Interviewer: What is the target, and where does the binder sit?

Designer: It is bacterial D-aminoacyl-tRNA deacylase, which removes D-amino acids from mischarged tRNAs. A nanobody is modelled against a glutamate-rich helix and the neighbouring strand. Every structure and binding effect here is computed, with nothing measured.

Interviewer: The target sequence is: MIALIQRVEKSWVKVNGEQIAAIGRGYNILLGVMEGDTYEDVTKLVRKVLALRIFPNEEGKMDRNIVQVVGEVLVVSQFTLAGRIKKGNRPDFTGAMEPKGAKTLYELFIEVLSRELTVASGEFGAMMEVGIVNDGPVTIIADSKTL

The starting nanobody is: EVQLVESGGGLVQPGGSLRLSCAASGRTSSLFLMAWFRQAPGQEREFVAGIILSTDYPLYADSVRGRFTNSRDNSKNTLYLQMNSLRAEDTAVYYCAAVEKFKHVRPRRPSGMSYWGQGTLVTVSS

Predicted complex (target, then binder):
């Protein structure tokens, strides 16, 4: 399971011109559910998201986690994180989990994470306009298979 | 815009069983999760069980795992809690609760719920 984590000062989702979700300071997470992922991959990524120390302290060093800064998370489903481009210029997405299983694990990721944080979400499978004001910038890719 | 009505509380002996119901009405398509909370005298409300409505994925507190089973009837928008092997510490007022889609503020905490029922009393006593 892949989480593309961006530290944001604000982030939002629009569907058909209507804003359905927004956050202030925290993370935008693009979440890709891969074939063979389980609930264990959800819990591994959630623990990492909660513990990751990428917010500055009083001296400007990356020392604080998202819980310490009372940050929020916006989770957006992104199956295209499975994209492989080694052969040709059309991405291969066969590494992504099928939509029903992916929706289950995506919603579990949201539920588990929201036990500790305020979490907003996009709409799974919708065409979305995703607004991201990266703070830094700071972008981290977390892969549950390599943690 | 969502109303929740619990039923099925009562008096039961230790080791006994009871089934609670929660009927949901109104704009139930806006819901992400329905849950059961309980409150013993002098205690805070605690999460017991829940279900993610889009996938019927069940959630349980560790204290009830293996003893309690939730399920639902989609045609009636009704959540059930089957409580088996009841113990004295299960005595509480049981509340049905629900949370809206797209914004998830700690759905295992009472403050994260968008809607509440009135509660139904369960007493486990010999």
């Amino acid at each position: 399971m892949i989480a593309l984590i961006q530290r944001v000062e604000k982030s939002w989702v629009k569907v058909n011109g209507e804003q359905i979700a927004a956050i202030g300071r925290g993370y935008n997470i693009l979440l890709g559910v891969m074939e063979g992922d389980t609930y264990e991959d959800v819990t591994k990524l959630v623990r990492k998201v909660l513990a990751l120390r990428i917010f500055p302290n009083e001296e400007g060093k990356m020392d604080r986690n998202i819980v310490q800064v009372v940050g929020e998370v916006l989770v957006v489903s992104q199956f295209t994180l499975a994209g492989r481009i080694k052969k040709g210029n059309r991405p291969d997405f066969t590494g992504a989990m099928e939509p029903k299983g992916a929706k289950t694990l995506y919603e579990l990721f949201i539920e588990v994470l929201s036990r500790e944080l305020t979490v907003a979400s996009g709409e799974f499978g919708a065409m979305m306009e995703v607004g991201i004001v990266n703070d830094g910038p700071v972008t981290i890719i977390a892969d549950s298979k390599t943690l | 815009e969502v109303q929740l009505v619990e039923s099925g509380g009562g008096l039961v002996q230790p080791g006994g069983s009871l089934r609670l119901s929660c009927a949901a009405s109104g704009r139930t398509s806006s819901l992400f999760l329905m849950a059961w909370f309980r409150q013993a005298p002098g205690q805070e409300r605690e999460f017991v069980a829940g279900i993610i409505l889009s996938t019927d994925y069940p959630l349980y507190a560790d204290s009830v795992r293996g003893r309690f089973t939730n399920s639902r009837d989609n045609s009636k928008n009704t959540l059930y809690l089957q409580m088996n092997s009841l113990r004295a510490e299960d005595t509480a007022v049981y509340y049905c609760a629900a949370v809206e889609k797209f914004k998830h503020v700690r759905p295992r905490r009472p403050s994260g719920m968008s809607y509440w029922g009135q509660g139904t009393l369960v007493t486990v006593s010999s």

Both are numbered sequentially, without an antibody scheme. What do the binder mutations T55S and F102H do?

Designer: Predicted binding is improved, so this mutant becomes the parent sequence, the best so far and the basis for comparison. In CDR2, S55 still touches target T104 and adds a hydrogen bond to target E107. In CDR3, H102 rests on target I20 and E123 as phenylalanine does, but hydrogen-bonds to E123 and the backbone of S121 and G122. A polar ring may suit that spot, though either mutation could be responsible.

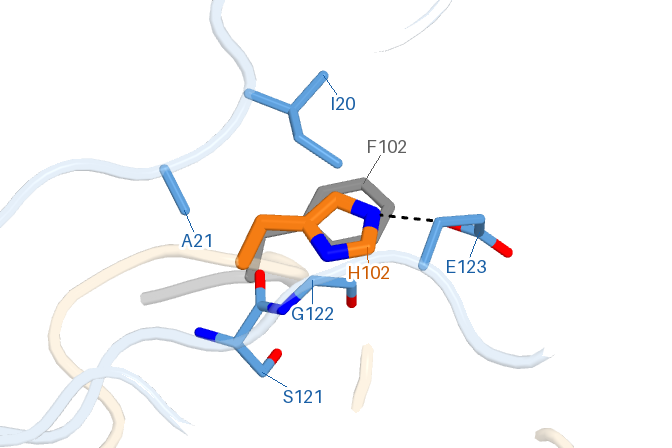
F102H beside target I20 and S121 to E123, with the old side chain gray, the new orange and the target blue. Dashes in these pictures mark polar contacts in a single prediction; only those that persist from model to model count as bonds in the text.

Interviewer: What about F32P, R106T, R108L and R109S?

Designer: They are predicted to be severely damaging. In the parent sequence, F32 lies against target E107, R106 hydrogen-bonds to target T118, and R108 forms a salt bridge with target E111. The mutant cannot be placed reliably, so the cause is unclear.

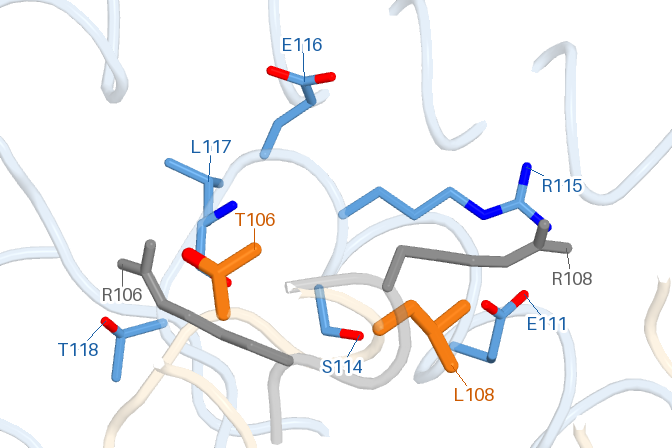
R108L and R106T overlaid on the parent pose, near target E111, R115 and T118.

Interviewer: And L33I, Y57F, L59R and R109G?

Designer: Predicted binding is greatly reduced. F57 keeps tyrosine's contact with target L108, while I33 and G109 remain peripheral. Where leucine simply touches target E111, R59 adds a salt bridge and a hydrogen bond to target Y39, but approaches the positive target R115. Repulsion may contribute, as may S55 losing target T104.

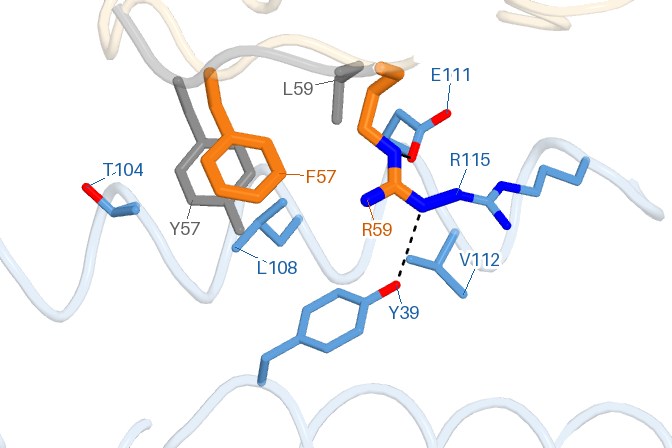
L59R and Y57F with target Y39, L108, E111 and R115.

Interviewer: How do I52Y, H102T, V105I and R108Q fare?

Designer: They are predicted to be highly deleterious, and no dependable pose emerges. They alter I52 against target E107, the hydrogen-bonding H102, V105 beside target V119 and the R108 salt bridge all at once, so none can be singled out.

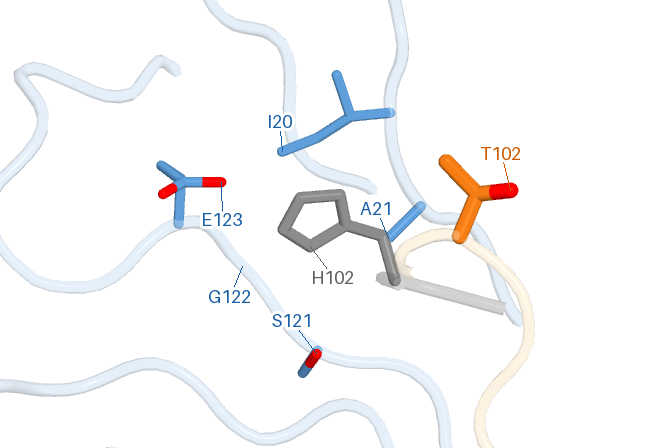
H102T overlaid on the parent pose, near target I20, S121 and E123.

Interviewer: What happens with H104P, P107L and R108Y?

Designer: These are predicted to boost binding, and all three carry forward. P104 settles on target A120, giving up histidine's contacts with target E72 and T118. L107 keeps proline's contact with target S114, adds a backbone hydrogen bond to it and reaches target E111. Unlike proline, leucine has a backbone NH to donate. Y108 trades the salt bridge to target E111 for a hydrogen bond and lies against target R115, plausibly relieving repulsion.

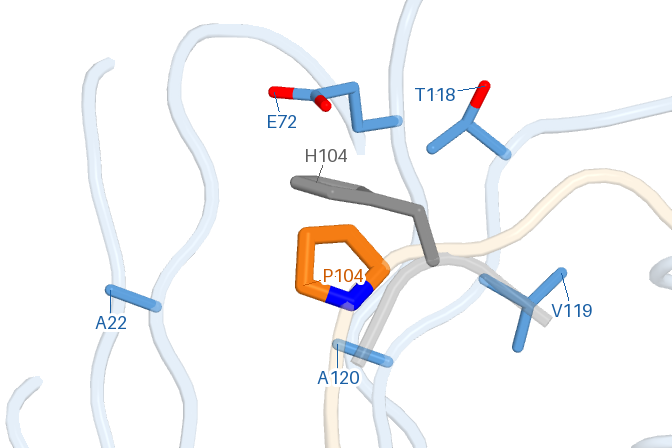
H104P with target E72, T118 and A120.

Interviewer: And V105A?

Designer: Predicted binding is essentially unchanged, so the parent sequence stays. Alanine keeps valine's backbone hydrogen bond with target V119, suggesting that the valine side chain adds little.

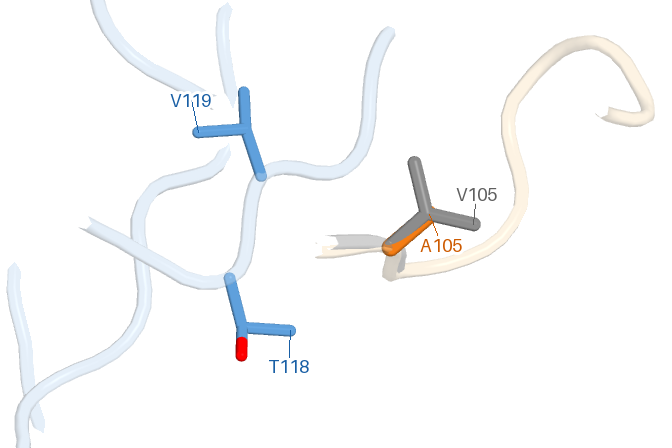
V105A beside target T118 and V119.

Interviewer: And V105F?

Designer: It is predicted to be beneficial and joins the parent sequence. The bond to target V119 persists, and the ring now reaches target I110 and S114. That added packing apparently outweighs the loss of Y108's hydrogen bond to target E111.

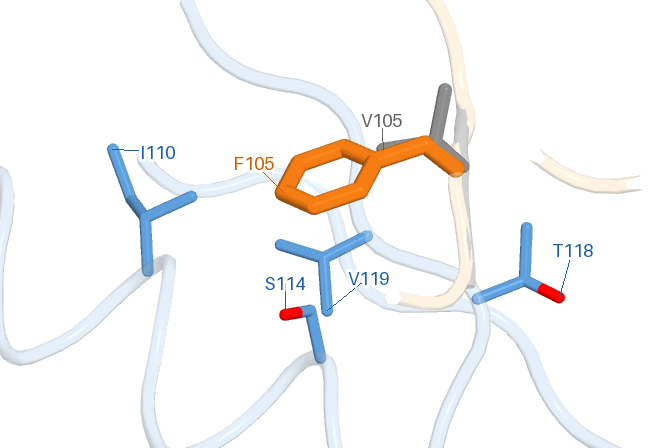
V105F with target I110, S114 and V119.

Interviewer: What does Y108E do?

Designer: It is predicted to diminish binding. Tyrosine lies against target R115, whereas glutamate hardly reaches it. Despite the opposite charges, a ring seems the better partner for this arginine.

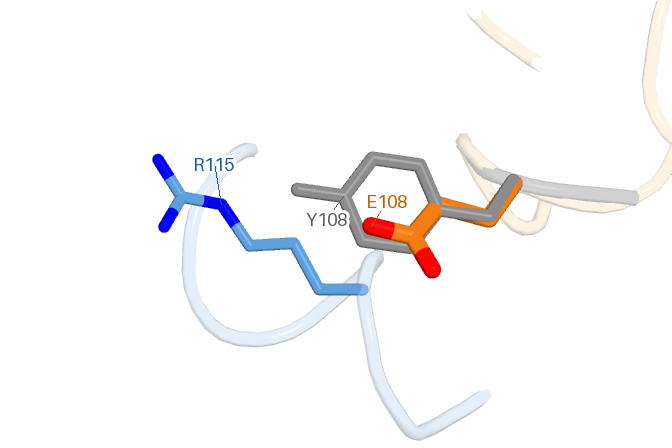
Y108E beside target R115.

Interviewer: How about F32W, I52N and H102Y?

Designer: Predicted binding is sharply reduced. W32 preserves the contacts with target E107 and I110, but N52 only grazes target E107, where isoleucine covers both E107 and E111. Y102 keeps the backbone pairing with target S121 but lacks histidine's other hydrogen bonds. Either loss could matter.

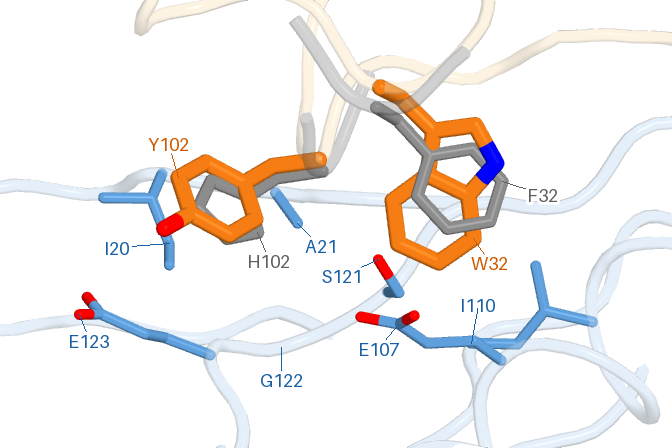
H102Y and F32W with target I20, E107, I110 and E123.

Interviewer: And S55L, K103R, R106W and L107F?

Designer: This set is predicted to be very damaging, with no trustworthy pose. Binder S55 and K103 are marginal contacts beforehand, while R106 hydrogen-bonds to the backbone of target E116 and L107 sits on the helix. The added bulk may not fit, but that is conjecture.

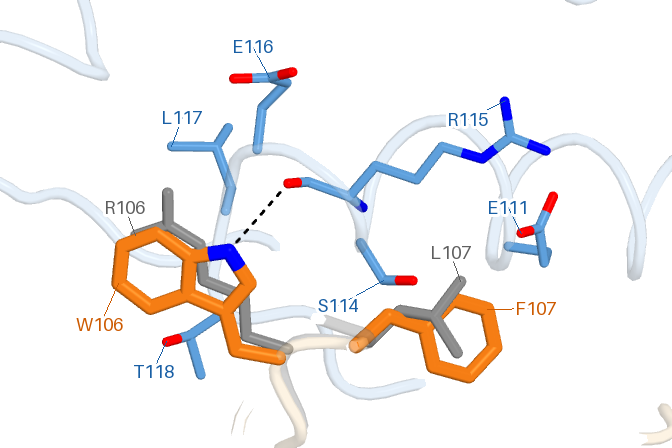
R106W and L107F with target E111 and S114 to T118.

Interviewer: What of D56N, E100R, K103S and M113Y?

Designer: They are predicted to be advantageous, and all four are kept. The contacts do little to explain it: S103 skims target V119 and A120 as lysine does, and the others make no lasting contact before or after. Binder R106 does gain target T118. Removing two acidic residues might suit this acidic surface.

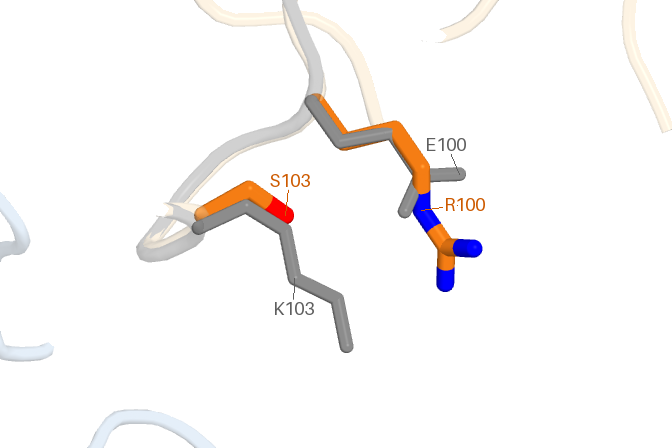
K103S and E100R, with no target residue near enough to draw.

Interviewer: What comes of P104K and L107Y?

Designer: Predicted binding is reduced. K104 leaves target A120 for target T118 and a salt bridge with target E72, while Y107 loses leucine's contact with target E111. H102 also loses its backbone pairing with target S121. The new charge pair apparently cannot compensate.

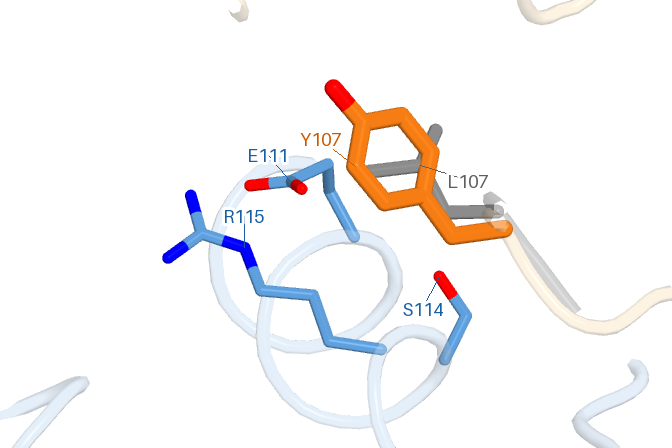
L107Y with target E111, S114 and R115.

Interviewer: And F105L with L107Q?

Designer: The pair is predicted to be strongly deleterious. Both backbone hydrogen bonds survive, and Q107 even adds a hydrogen bond to target E111. However, L105 falls short of target I110, and P104 loses target A120. Lost hydrophobic packing is a plausible cause.

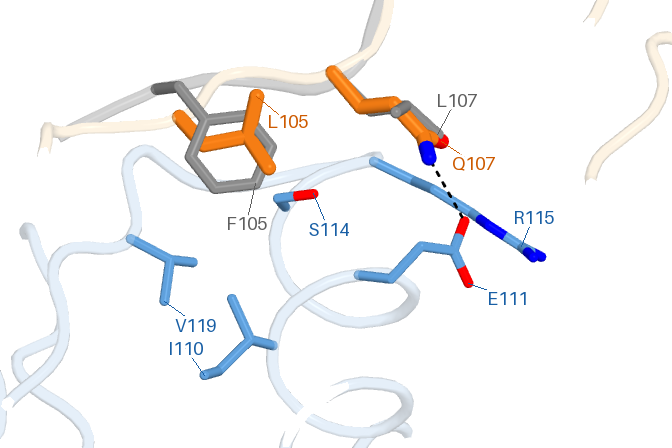
L107Q and F105L with target I110, E111, S114 and V119.

Interviewer: How do L59R, P104M and R106Q compare?

Designer: Together they are predicted to be neutral and are not kept. R59 shifts from target E111 to target R115, and M104 from target A120 to target I23 and T118. Q106 retains arginine's bond to the backbone of target E116. H102 loses its backbone pairing with target S121, so gains and losses may cancel.

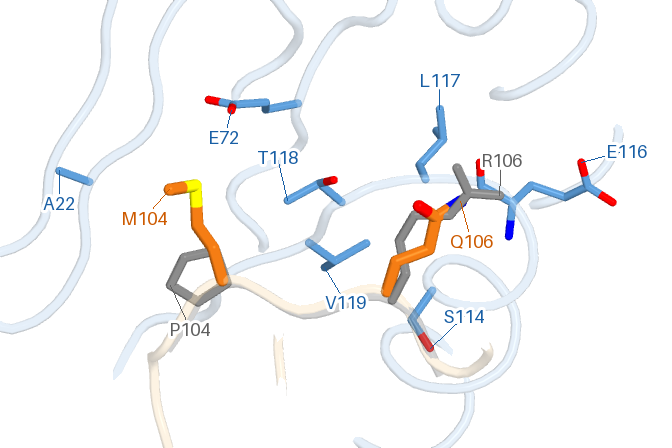
R106Q and P104M with target E116, L117 and T118.

Interviewer: What about Y108H?

Designer: It is predicted to be tolerated, without a gain, so tyrosine stays. Histidine also rests against target R115, consistent with a preference for a flat ring.

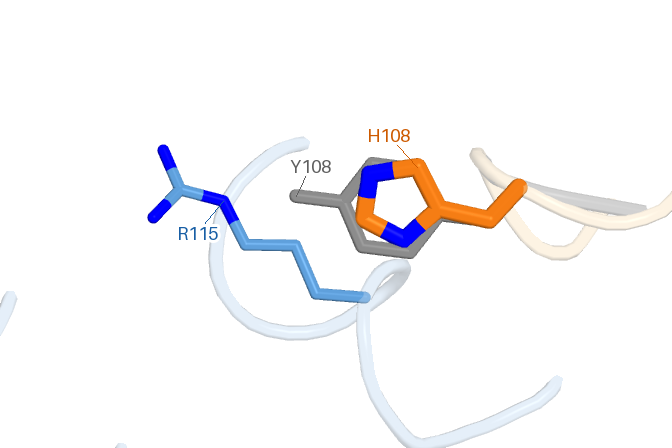
Y108H beside target R115.

Interviewer: And P104F?

Designer: That mutation is predicted to diminish binding. Phenylalanine keeps target A120 and adds target I23, E72 and T118, yet H102 loses its backbone pairing with target S121. Lysine, methionine and phenylalanine at binder position 104 all accompany that loss, so proline may help shape the loop.

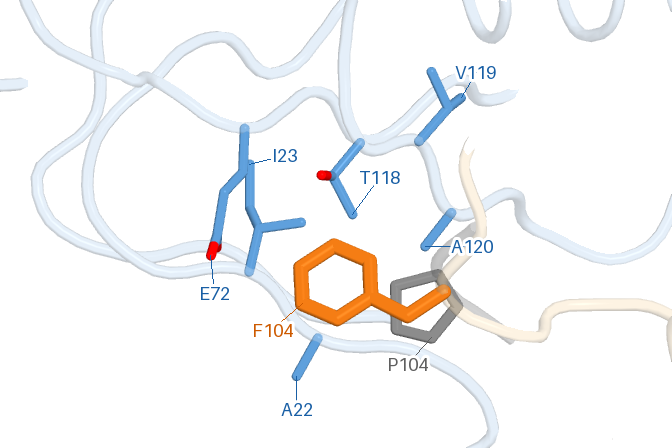
P104F with target I23, E72, T118 and A120.

Interviewer: What do F32I and S54I do?

Designer: Predicted binding is greatly reduced. I32 loses the ring's contacts with target E107 and I110. I54 touches target K103 and E107, but its side chain cannot supply serine's hydrogen bond. Binder I52 loses target E107 too, suggesting that the cluster around this glutamate matters.

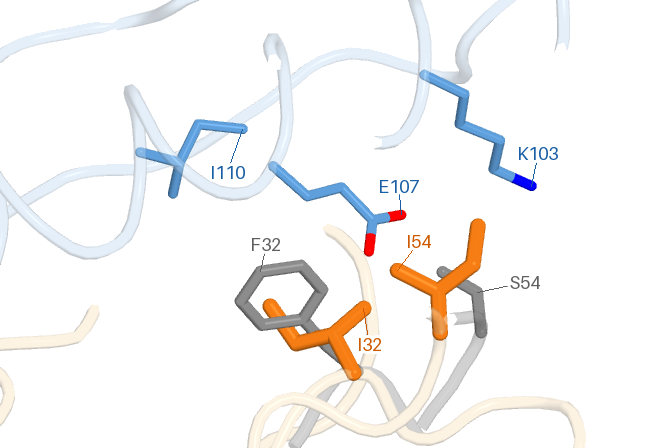
S54I and F32I with target K103, E107 and I110.

Interviewer: And L107F alone?

Designer: Predicted binding is about unchanged, and leucine stays. Both residues touch target E111, S114 and R115 and pair with the S114 backbone. This mutation alone therefore seems unlikely to explain the earlier result with S55L, K103R and R106W.

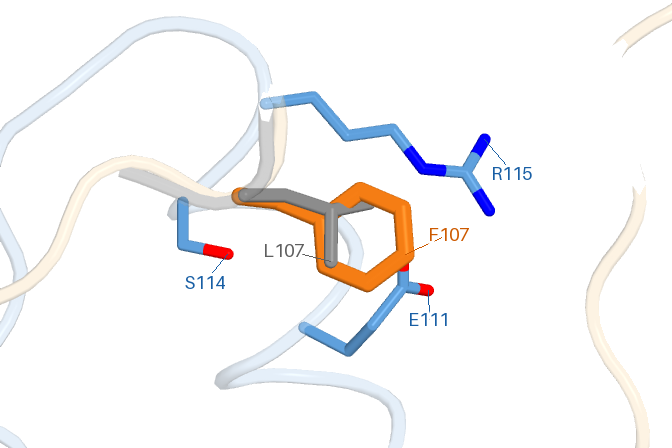
L107F with target E111, S114 and R115.

Interviewer: Which design is best overall?

Designer: The one carrying T55S, D56N, E100R, F102H, K103S, H104P, V105F, P107L, R108Y and M113Y. Its predicted binding is greatly improved over the start, and its interface is modelled with confidence.

Its sequence is: EVQLVESGGGLVQPGGSLRLSCAASGRTSSLFLMAWFRQAPGQEREFVAGIILSSNYPLYADSVRGRFTNSRDNSKNTLYLQMNSLRAEDTAVYYCAAVRKHSPFRLYRPSGYSYWGQGTLVTVSS

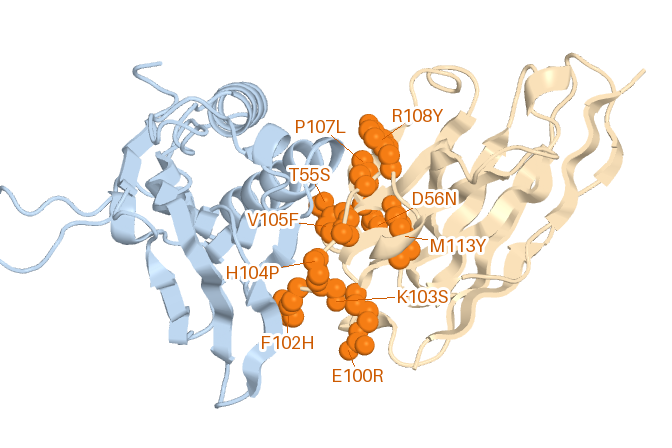
The final complex, with the target pale blue, the binder pale orange and the mutated side chains as orange spheres.

Interviewer: So what does this target want from a binder?

Designer: The predictions favor a CDR3 that pairs its backbone with target S114, V119 and S121. Along that loop, they favor a hydrogen-bonding histidine at 102, proline at 104, and a phenylalanine at 105 that reaches target I110. Position 106 suits a donor to the backbone of target E116, 107 takes leucine or phenylalanine, and 108 prefers a ring against target R115. Elsewhere, binder F32, I52 and S54 surround target E107 with two hydrophobic side chains and a small hydroxyl, while Y57 and L59 cover target L108 and E111.

The predictions disfavor glutamate at binder position 108, phenylalanine at 104, and combinations that strip packing from target E107 or I110. An extra salt bridge or contact is no assurance of better predicted binding when existing packing or backbone pairing is lost.